Scientist: How does an antibody grip a surface where charged side chains surround a few exposed leucines, beside a loop rich in proline? That is the problem posed by this site on the phosphohistidine phosphatase SixA from Actinomycetota.

The target sequence is: MQLYLVRHAEATPGDPDELRPLSDEGREQARELGERLRADGVAPDVVLTSPLLRARETGEALARATGARYEADARLAPGATVETVKEAVSGRGERVVVVGHQPDCGRIAATLGGGEEPRFPAAGMVVLQL

The starting antibody Fv is: VH: QVQLVQSGAEVKKPGSSVKVSCKASGYTFTRHNIHWVRQAPGQGLEWMGIIHAKFGLTYYNQRFKGRVTITADESTSTAYMELSSLRSEDTAVYYCARINGKLQGFAYWGQGTLVTVSS VL: DIVMTQTPLSLSVTPGQPASISCRSSQSALSSRGEYFLHWYLQKPGQSPQLLIYKASNRASGVPDRFSGSGSGTDFTLKISRVEAEDVGVYYCMQNVKTPPTFGQGTKLEIK

A model of the two together, with the target as the first chain:
């Protein structure tokens, strides 16, 4: 399967952390990434997100742009690993988008890619094989 | 223009529950959190909790844990705060409020709802 | 919880004179983004609170420039350069750097 690993878009600061929404810039970042996926013909079977608000809002924008459904999965919360991602995506199709957090995204990408940890800006994405 | 319009004053007996509504307009309801803050007569302000209107994510002040429930109805752009097992010290004006994301302060407040708890 | 302490709790001011209100937090109000999440509100008699100053020193829209905020760390000040009759009410500082958001006890401002 192809894993589309996405760091959530820019969020406002605040507390509690799990209720920080996307900033106006973050909403535009998420919209632009979704349009890129659609324009490239990426048709995800599902968009899975961290349960934190900023990841859910990012995933919603990607799902809306690509026509996919989206849902939250607690295994994608901060502290996610290759193992928890594999569990979350198991049986979910051939193309799965996962919206998570740094530093998790960088570490997962390095482990699966077998190389240096990539830079993950807000709304950054890496395509990986599982 | 952002507006938050609350339900009217209520008189309640100890041990009962109250549910206050907060109808939002002038913005995209599903993109913002709603906070609840109360003020006992002659007292300061006390934060009760927060909800995200789209996903129903909540966080409560531990002082109210188990007694406060905050909900939202996307179809009516309305948030609700329910306080159960009412006591006389719950007599207060209850406000809904919204943060402006760039300011981080409560830029928008409802008009307040007086809840009186008496036997 | 972060405890917010205001002084004085009451002010009586001759019109045209300055006023100063202190707010002290039990922990730093500095956010992870390097901004102070310390805000000031005015509650006029019979009204909801209204935001005056956000992030320690920024005036909210429509707030007269006679209001100013300053401070850092745990110590913050609201100043009114010349008090007017419309300034009567209760002033609250609030932090929302850490949940739960907490307010000071309030400072009642009256005209002498």

Colleague: It has to cover the nonpolar parts while accommodating the charges and backbone groups around them. The structures and the effects on binding here all come from a computer model, not from measurement. Numbering runs sequentially along each chain.

Scientist: The starting design is our reference, and any variant that beats it takes its place. What happens in the trial of heavy-chain Leu57Phe, in CDR-H2?

Colleague: Predicted binding is far weaker, so leucine stays. It nestles against target Leu19, Leu53 and Arg56, whereas the phenylalanine variant cannot be placed reliably on the target. A larger, rigid ring may not fit there, but there are no new contacts to confirm that.

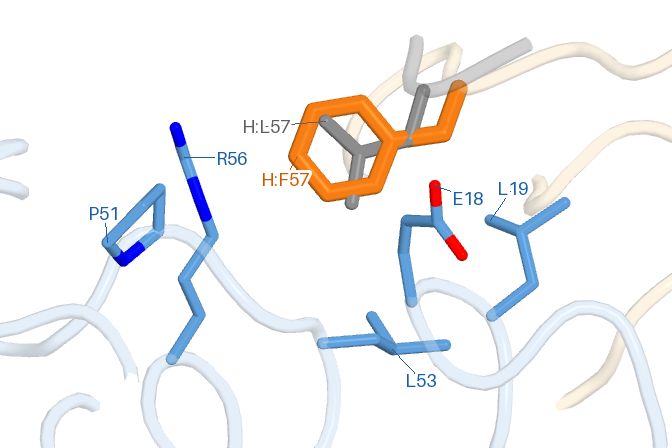
Heavy-chain Leu57Phe near target Leu19, Leu53 and Arg56, with the old side chain gray, the new one orange and target residues blue. These views use one predicted model apiece and draw its polar contacts as dashes; a bond that most other predictions lack is treated as absent in the text.

Scientist: What about heavy-chain Arg31Tyr, in CDR-H1?

Colleague: The mutation is predicted to be helpful and joins the reference. Both residues lie against target Arg27 and hydrogen-bond to it through their backbone. Arginine, though, brings two positive charges close together. Tyrosine probably gains by keeping the contact without the repulsion.

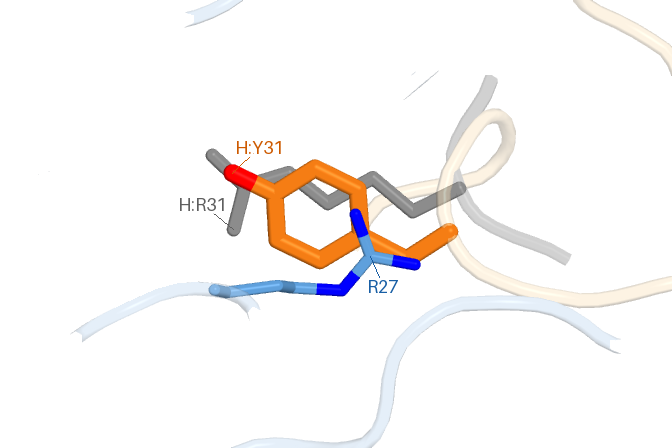
Heavy-chain Arg31Tyr beside target Arg27.

Scientist: How does heavy-chain His52Asp fare, in CDR-H2?

Colleague: Predicted binding is about the same, and histidine is kept. Either residue touches target Leu53, so the ring seems dispensable. Heavy-chain Phe55 also picks up a contact with target Glu57, and light-chain Thr99 with target Pro16, without a net benefit.

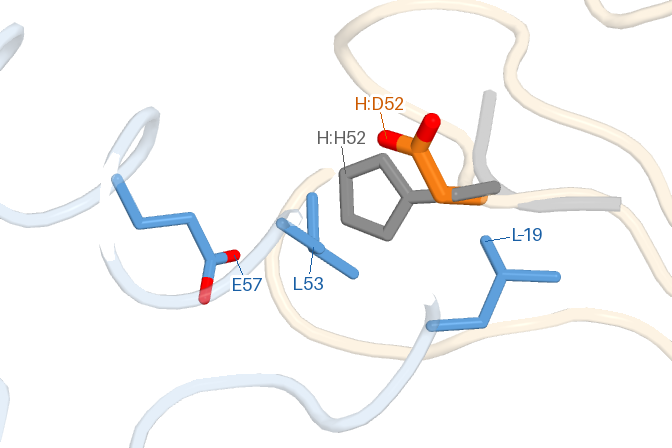
Heavy-chain His52Asp with target Leu19, Leu53 and Glu57.

Scientist: In the same loop, what does heavy-chain Phe55Ile do?

Colleague: This variant is expected to be a much weaker binder and is dropped. Phenylalanine spans target Leu53, Arg56 and Tyr70, while isoleucine keeps the first two and loses the tyrosine. Being hydrophobic is apparently not enough, and the reach or flat face of a ring may matter.

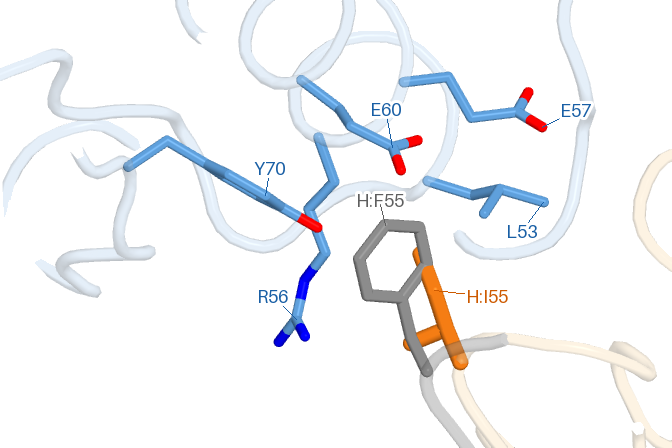
Heavy-chain Phe55Ile with target Leu53, Arg56 and Tyr70.

Scientist: And light-chain Thr99Ser, in CDR-L3?

Colleague: It is predicted to be harmless but no improvement, so threonine remains. Serine preserves the hydrogen bonds to target Asp15 and gives up only the packing against it. That suggests threonine's extra methyl group contributes little.

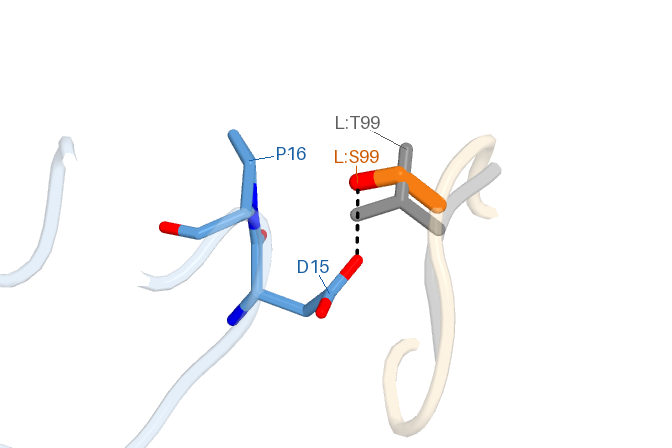
Light-chain Thr99Ser beside target Asp15 and Pro16.

Scientist: What comes of combining heavy-chain Tyr31Asn, His52Phe and Lys54His?

Colleague: Together they make predicted binding far weaker, and none is kept. Heavy-chain Asn31 retains the contacts with target Arg27, and heavy-chain Phe52 touches target Glu57 as well as Leu53. At heavy-chain position 54, lysine's salt bridge to target Glu60 gives way to a hydrogen bond and packing from histidine, which is usually uncharged. Losing that charge pair could be costly, but this trial cannot separate the three mutations.

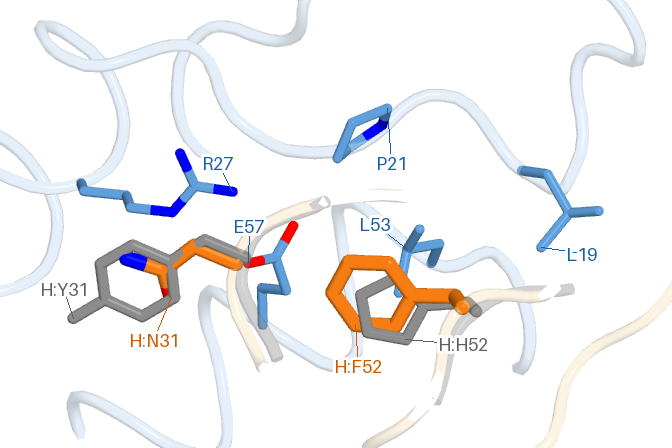
Heavy-chain His52Phe and Tyr31Asn with target Arg27, Leu53 and Glu57.

Scientist: How about heavy-chain Tyr31Ala, Phe55Ile and Leu57Ile together?

Colleague: The set is predicted to be very harmful, leaving the reference unchanged. The original residues cover target Arg27 and the patch formed by Leu19, Leu53, Arg56 and Tyr70, but the variant yields no trustworthy arrangement to compare. Heavy-chain Phe55Ile is already damaging alone, so we cannot tell what the other two cost.

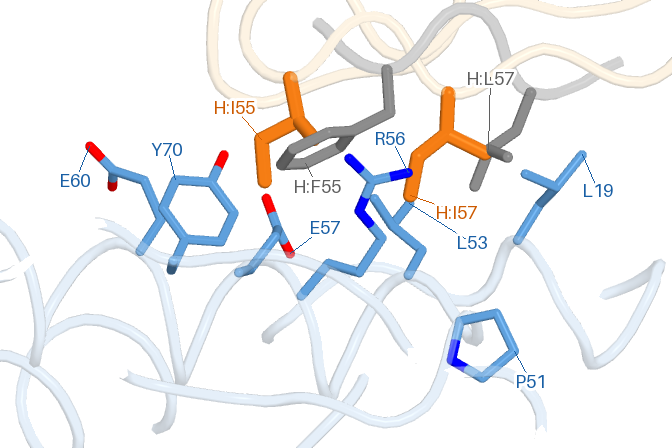
Heavy-chain Leu57Ile and Phe55Ile with target Leu19, Leu53, Arg56 and Tyr70.

Scientist: What is the effect of heavy-chain Tyr59Gly, in CDR-H2?

Colleague: Predicted binding is weaker, so tyrosine stays. It rests on target Pro16, whereas glycine only grazes target Leu19. Removing the side chain presumably leaves the proline's nonpolar ring less covered, and it may also loosen the antibody's backbone.

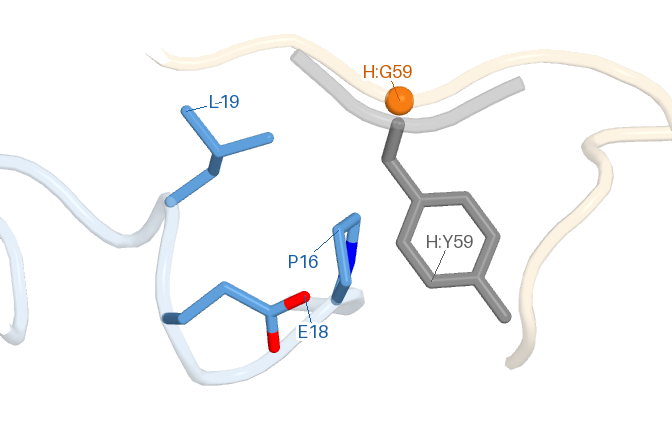
Heavy-chain Tyr59Gly near target Pro16, Glu18 and Leu19.

Scientist: And heavy-chain Tyr59Met?

Colleague: That variant is expected to bind about as well as the reference, which keeps tyrosine. Methionine also lies against target Pro16. Taken with the glycine result, this suggests the position needs enough nonpolar bulk to reach the proline, aromatic or not.

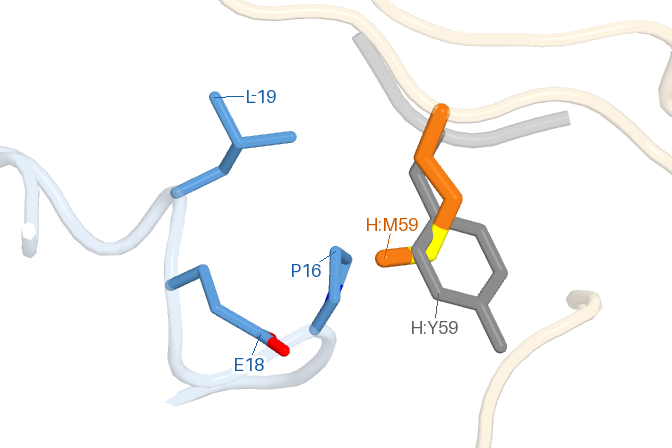
Heavy-chain Tyr59Met near target Pro16, Glu18 and Leu19.

Scientist: Back in CDR-H1, what does heavy-chain Asn33Tyr do?

Colleague: A far weaker binder is expected, and asparagine is retained. Its small amide hydrogen-bonds to the backbone of target Leu19. With tyrosine, the modelled complex is too uncertain to read. A much longer side chain plausibly cannot make the same bond and crowds its neighbours.

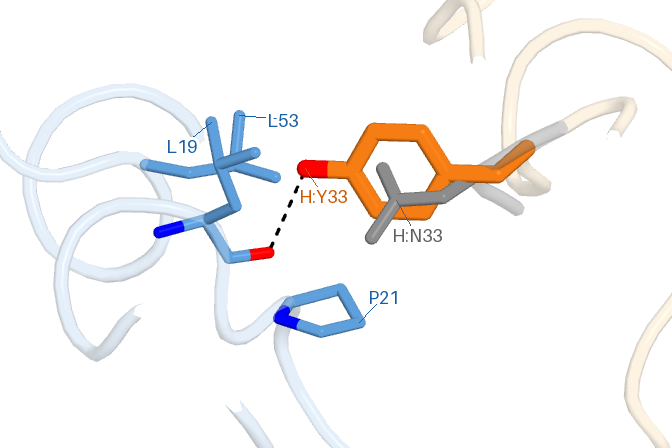
Heavy-chain Asn33Tyr with target Leu19, Pro21 and Leu53.

Scientist: How does light-chain Phe37Met turn out, in CDR-L1?

Colleague: It is predicted to be harmful and is not carried forward. Phenylalanine sits against target Pro13, while methionine makes no lasting contact with the target. Aromatic faces pair well with proline rings, and a flexible chain seems a poor substitute at this particular proline.

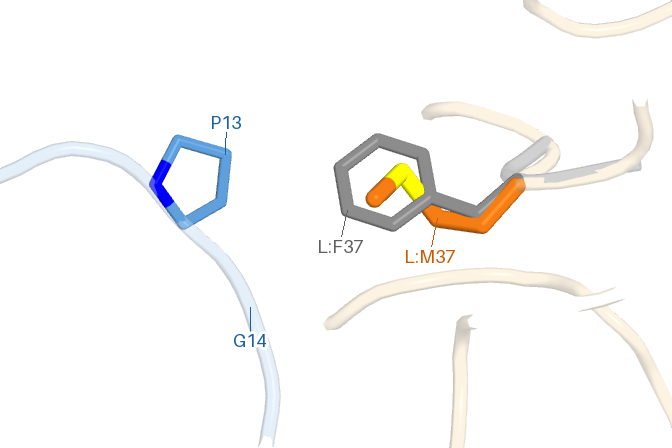
Light-chain Phe37Met beside target Pro13 and Gly14.

Scientist: What about light-chain Pro101Tyr, in CDR-L3?

Colleague: Predicted binding is stronger, and this becomes the reference. Proline has no consistent contact with the target, but tyrosine hydrogen-bonds to the backbone of target Asp15. Light-chain Thr99 loses its own bond to that backbone and gains packing on target Pro16. The benefit probably reflects tyrosine's longer reach together with this local rearrangement.

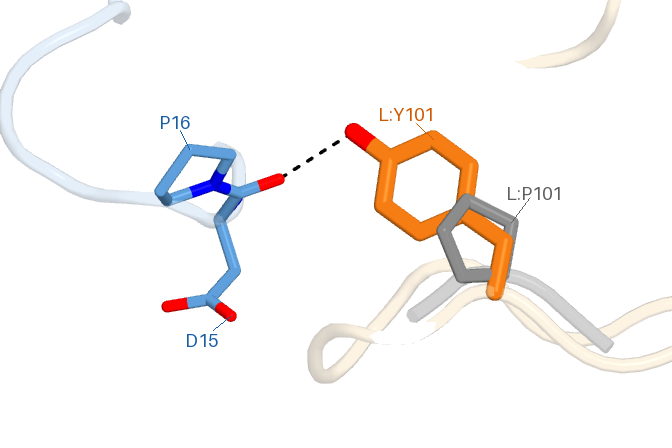
Light-chain Pro101Tyr beside target Asp15 and Pro16.

Scientist: What does the trial of heavy-chain Phe55His show?

Colleague: Predicted binding hardly changes, so the reference stands. Histidine meets target Leu53, Arg56 and Tyr70, just as phenylalanine does. Since a polar ring serves where isoleucine does not, shape seems more important here than hydrophobicity.

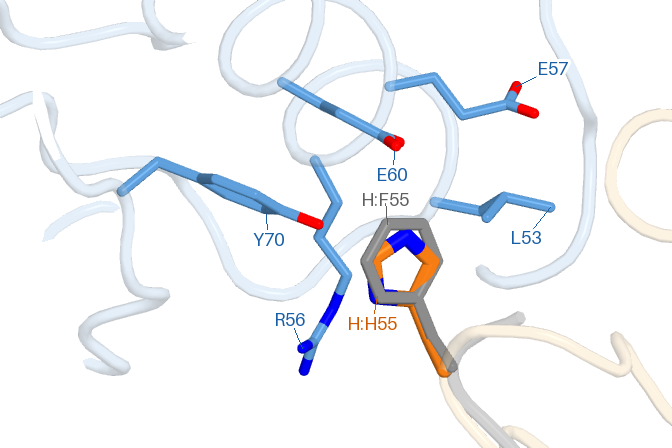
Heavy-chain Phe55His with target Leu53, Arg56 and Tyr70.

Scientist: What happens when heavy-chain Phe55Trp comes with Gly101Leu and Lys102Arg, both in CDR-H3?

Colleague: The result is expected to be a stronger binder, and all three enter the reference. Tryptophan keeps phenylalanine's contacts and extends to target Glu57 and Glu60. Leucine reaches target Thr12 and Pro21, where glycine has no stable contact. Arginine forms a salt bridge with target Asp24, which lysine only brushes. Added nonpolar cover and a charge pair could each help, but this trial alone cannot assign the credit.

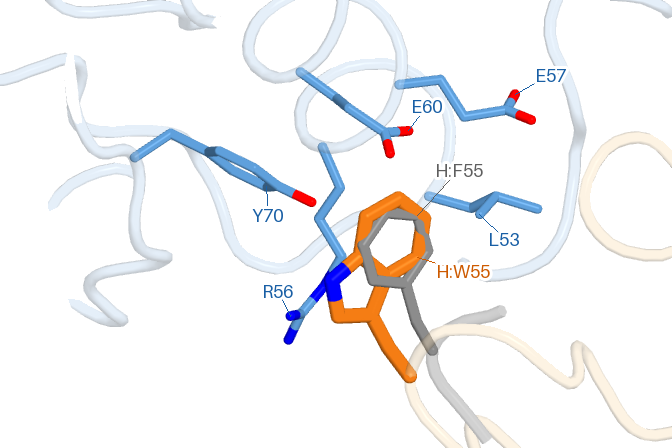
Heavy-chain Phe55Trp with target Leu53, Arg56, Glu57, Glu60 and Tyr70.

Scientist: And if heavy-chain Trp55Phe reverses just one of them?

Colleague: The reversal is predicted to be harmless, though with nothing gained the reference keeps tryptophan. Phenylalanine gives up target Glu57 and Glu60 while holding Leu53, Arg56 and Tyr70. Those extra contacts therefore seem to add little, and the preceding gain likely comes from one or both CDR-H3 mutations.

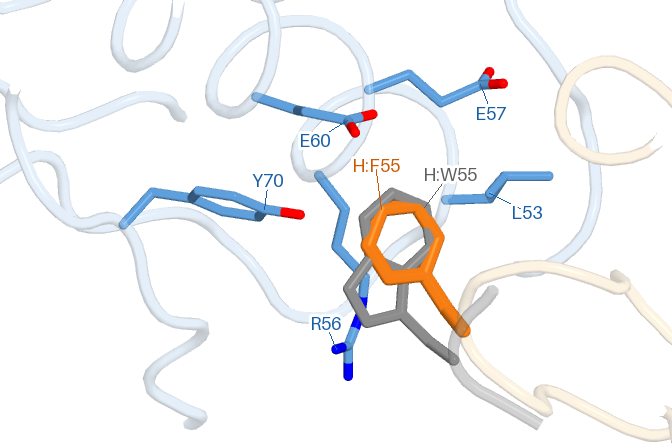
Heavy-chain Trp55Phe with target Leu53, Arg56, Glu57, Glu60 and Tyr70.

Scientist: How does light-chain Arg33Trp fare, in CDR-L1?

Colleague: Predicted binding stays about level, and arginine remains. It hydrogen-bonds to the backbone of target Ala11 and touches Pro13, but sits near the positive charge of target Arg20. Tryptophan loses both the bond and the repulsion, and lies against target Pro13, Gly14 and Arg20. The gains and losses may simply cancel.

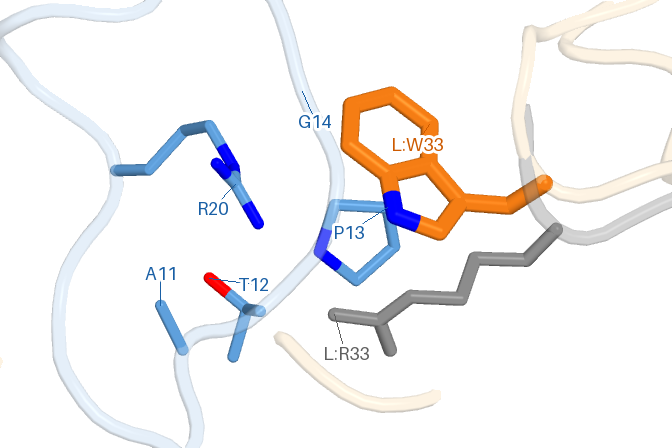
Light-chain Arg33Trp with target Ala11, Pro13, Gly14 and Arg20.

Scientist: What does heavy-chain His52Trp do?

Colleague: It is predicted to be very harmful, so histidine stays. Tryptophan touches target Leu19 and Pro21 in addition to Leu53, but its neighbours are disturbed. Heavy-chain Asn33 loses its bond to the backbone of target Leu19, and heavy-chain Leu101 leaves target Thr12. Heavy-chain Tyr31 stops packing against target Arg27 and gains a hydrogen bond to target Arg64. Since the smaller aspartate is tolerated, excess bulk is the likely cause.

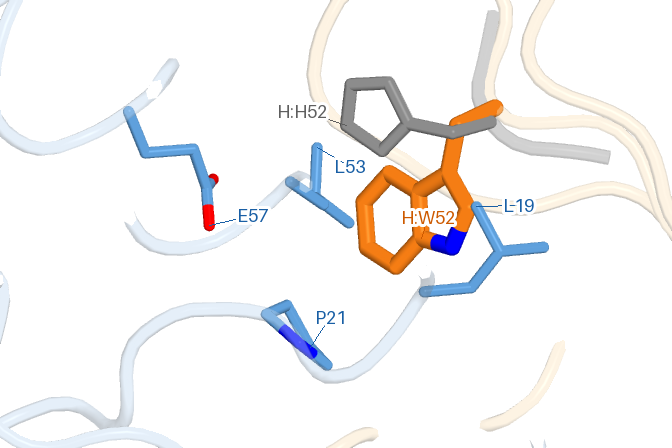
Heavy-chain His52Trp with target Leu19, Pro21, Leu53 and Glu57.

Scientist: Which design comes out best overall?

Colleague: It carries heavy-chain Arg31Tyr, Phe55Trp, Gly101Leu and Lys102Arg, plus light-chain Pro101Tyr. Its predicted binding is far stronger than the starting design's, and its interface is modelled with confidence.

Its sequence is: VH: QVQLVQSGAEVKKPGSSVKVSCKASGYTFTYHNIHWVRQAPGQGLEWMGIIHAKWGLTYYNQRFKGRVTITADESTSTAYMELSSLRSEDTAVYYCARINLRLQGFAYWGQGTLVTVSS VL: DIVMTQTPLSLSVTPGQPASISCRSSQSALSSRGEYFLHWYLQKPGQSPQLLIYKASNRASGVPDRFSGSGSGTDFTLKISRVEAEDVGVYYCMQNVKTPYTFGQGTKLEIK

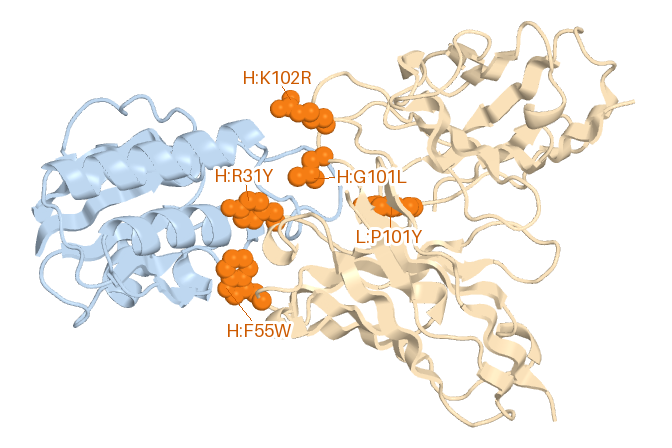
The whole final complex, with the target pale blue, the antibody pale orange and side chains that differ from the start as orange spheres.

Scientist: So what does this target want from a binder?

Colleague: Over the target's Leu19, Leu53, Arg56 and Tyr70, the predictions favor leucine at heavy-chain position 57 and an aromatic ring at 55. They favor covering target Pro13 with light-chain Phe37, and target Pro16 with tyrosine or methionine at heavy-chain 59. Hydrogen bonds hold that same target loop, from heavy-chain Asn33 to Leu19, and from light-chain Tyr101 and a threonine or serine at light-chain 99 to Asp15.

Beside target Arg27, the predictions prefer neutral tyrosine to arginine at heavy-chain 31. The best design also pairs heavy-chain Lys54 with target Glu60 and heavy-chain Arg102 with target Asp24, and sets heavy-chain Leu101 against target Thr12 and Pro21, although none of these is tested alone.

The predictions argue against stripping the cover from those prolines, replacing the ring at heavy-chain 55 with isoleucine, or introducing bulky aromatics at heavy-chain 33, 52 and 57, where there seems to be little room to spare.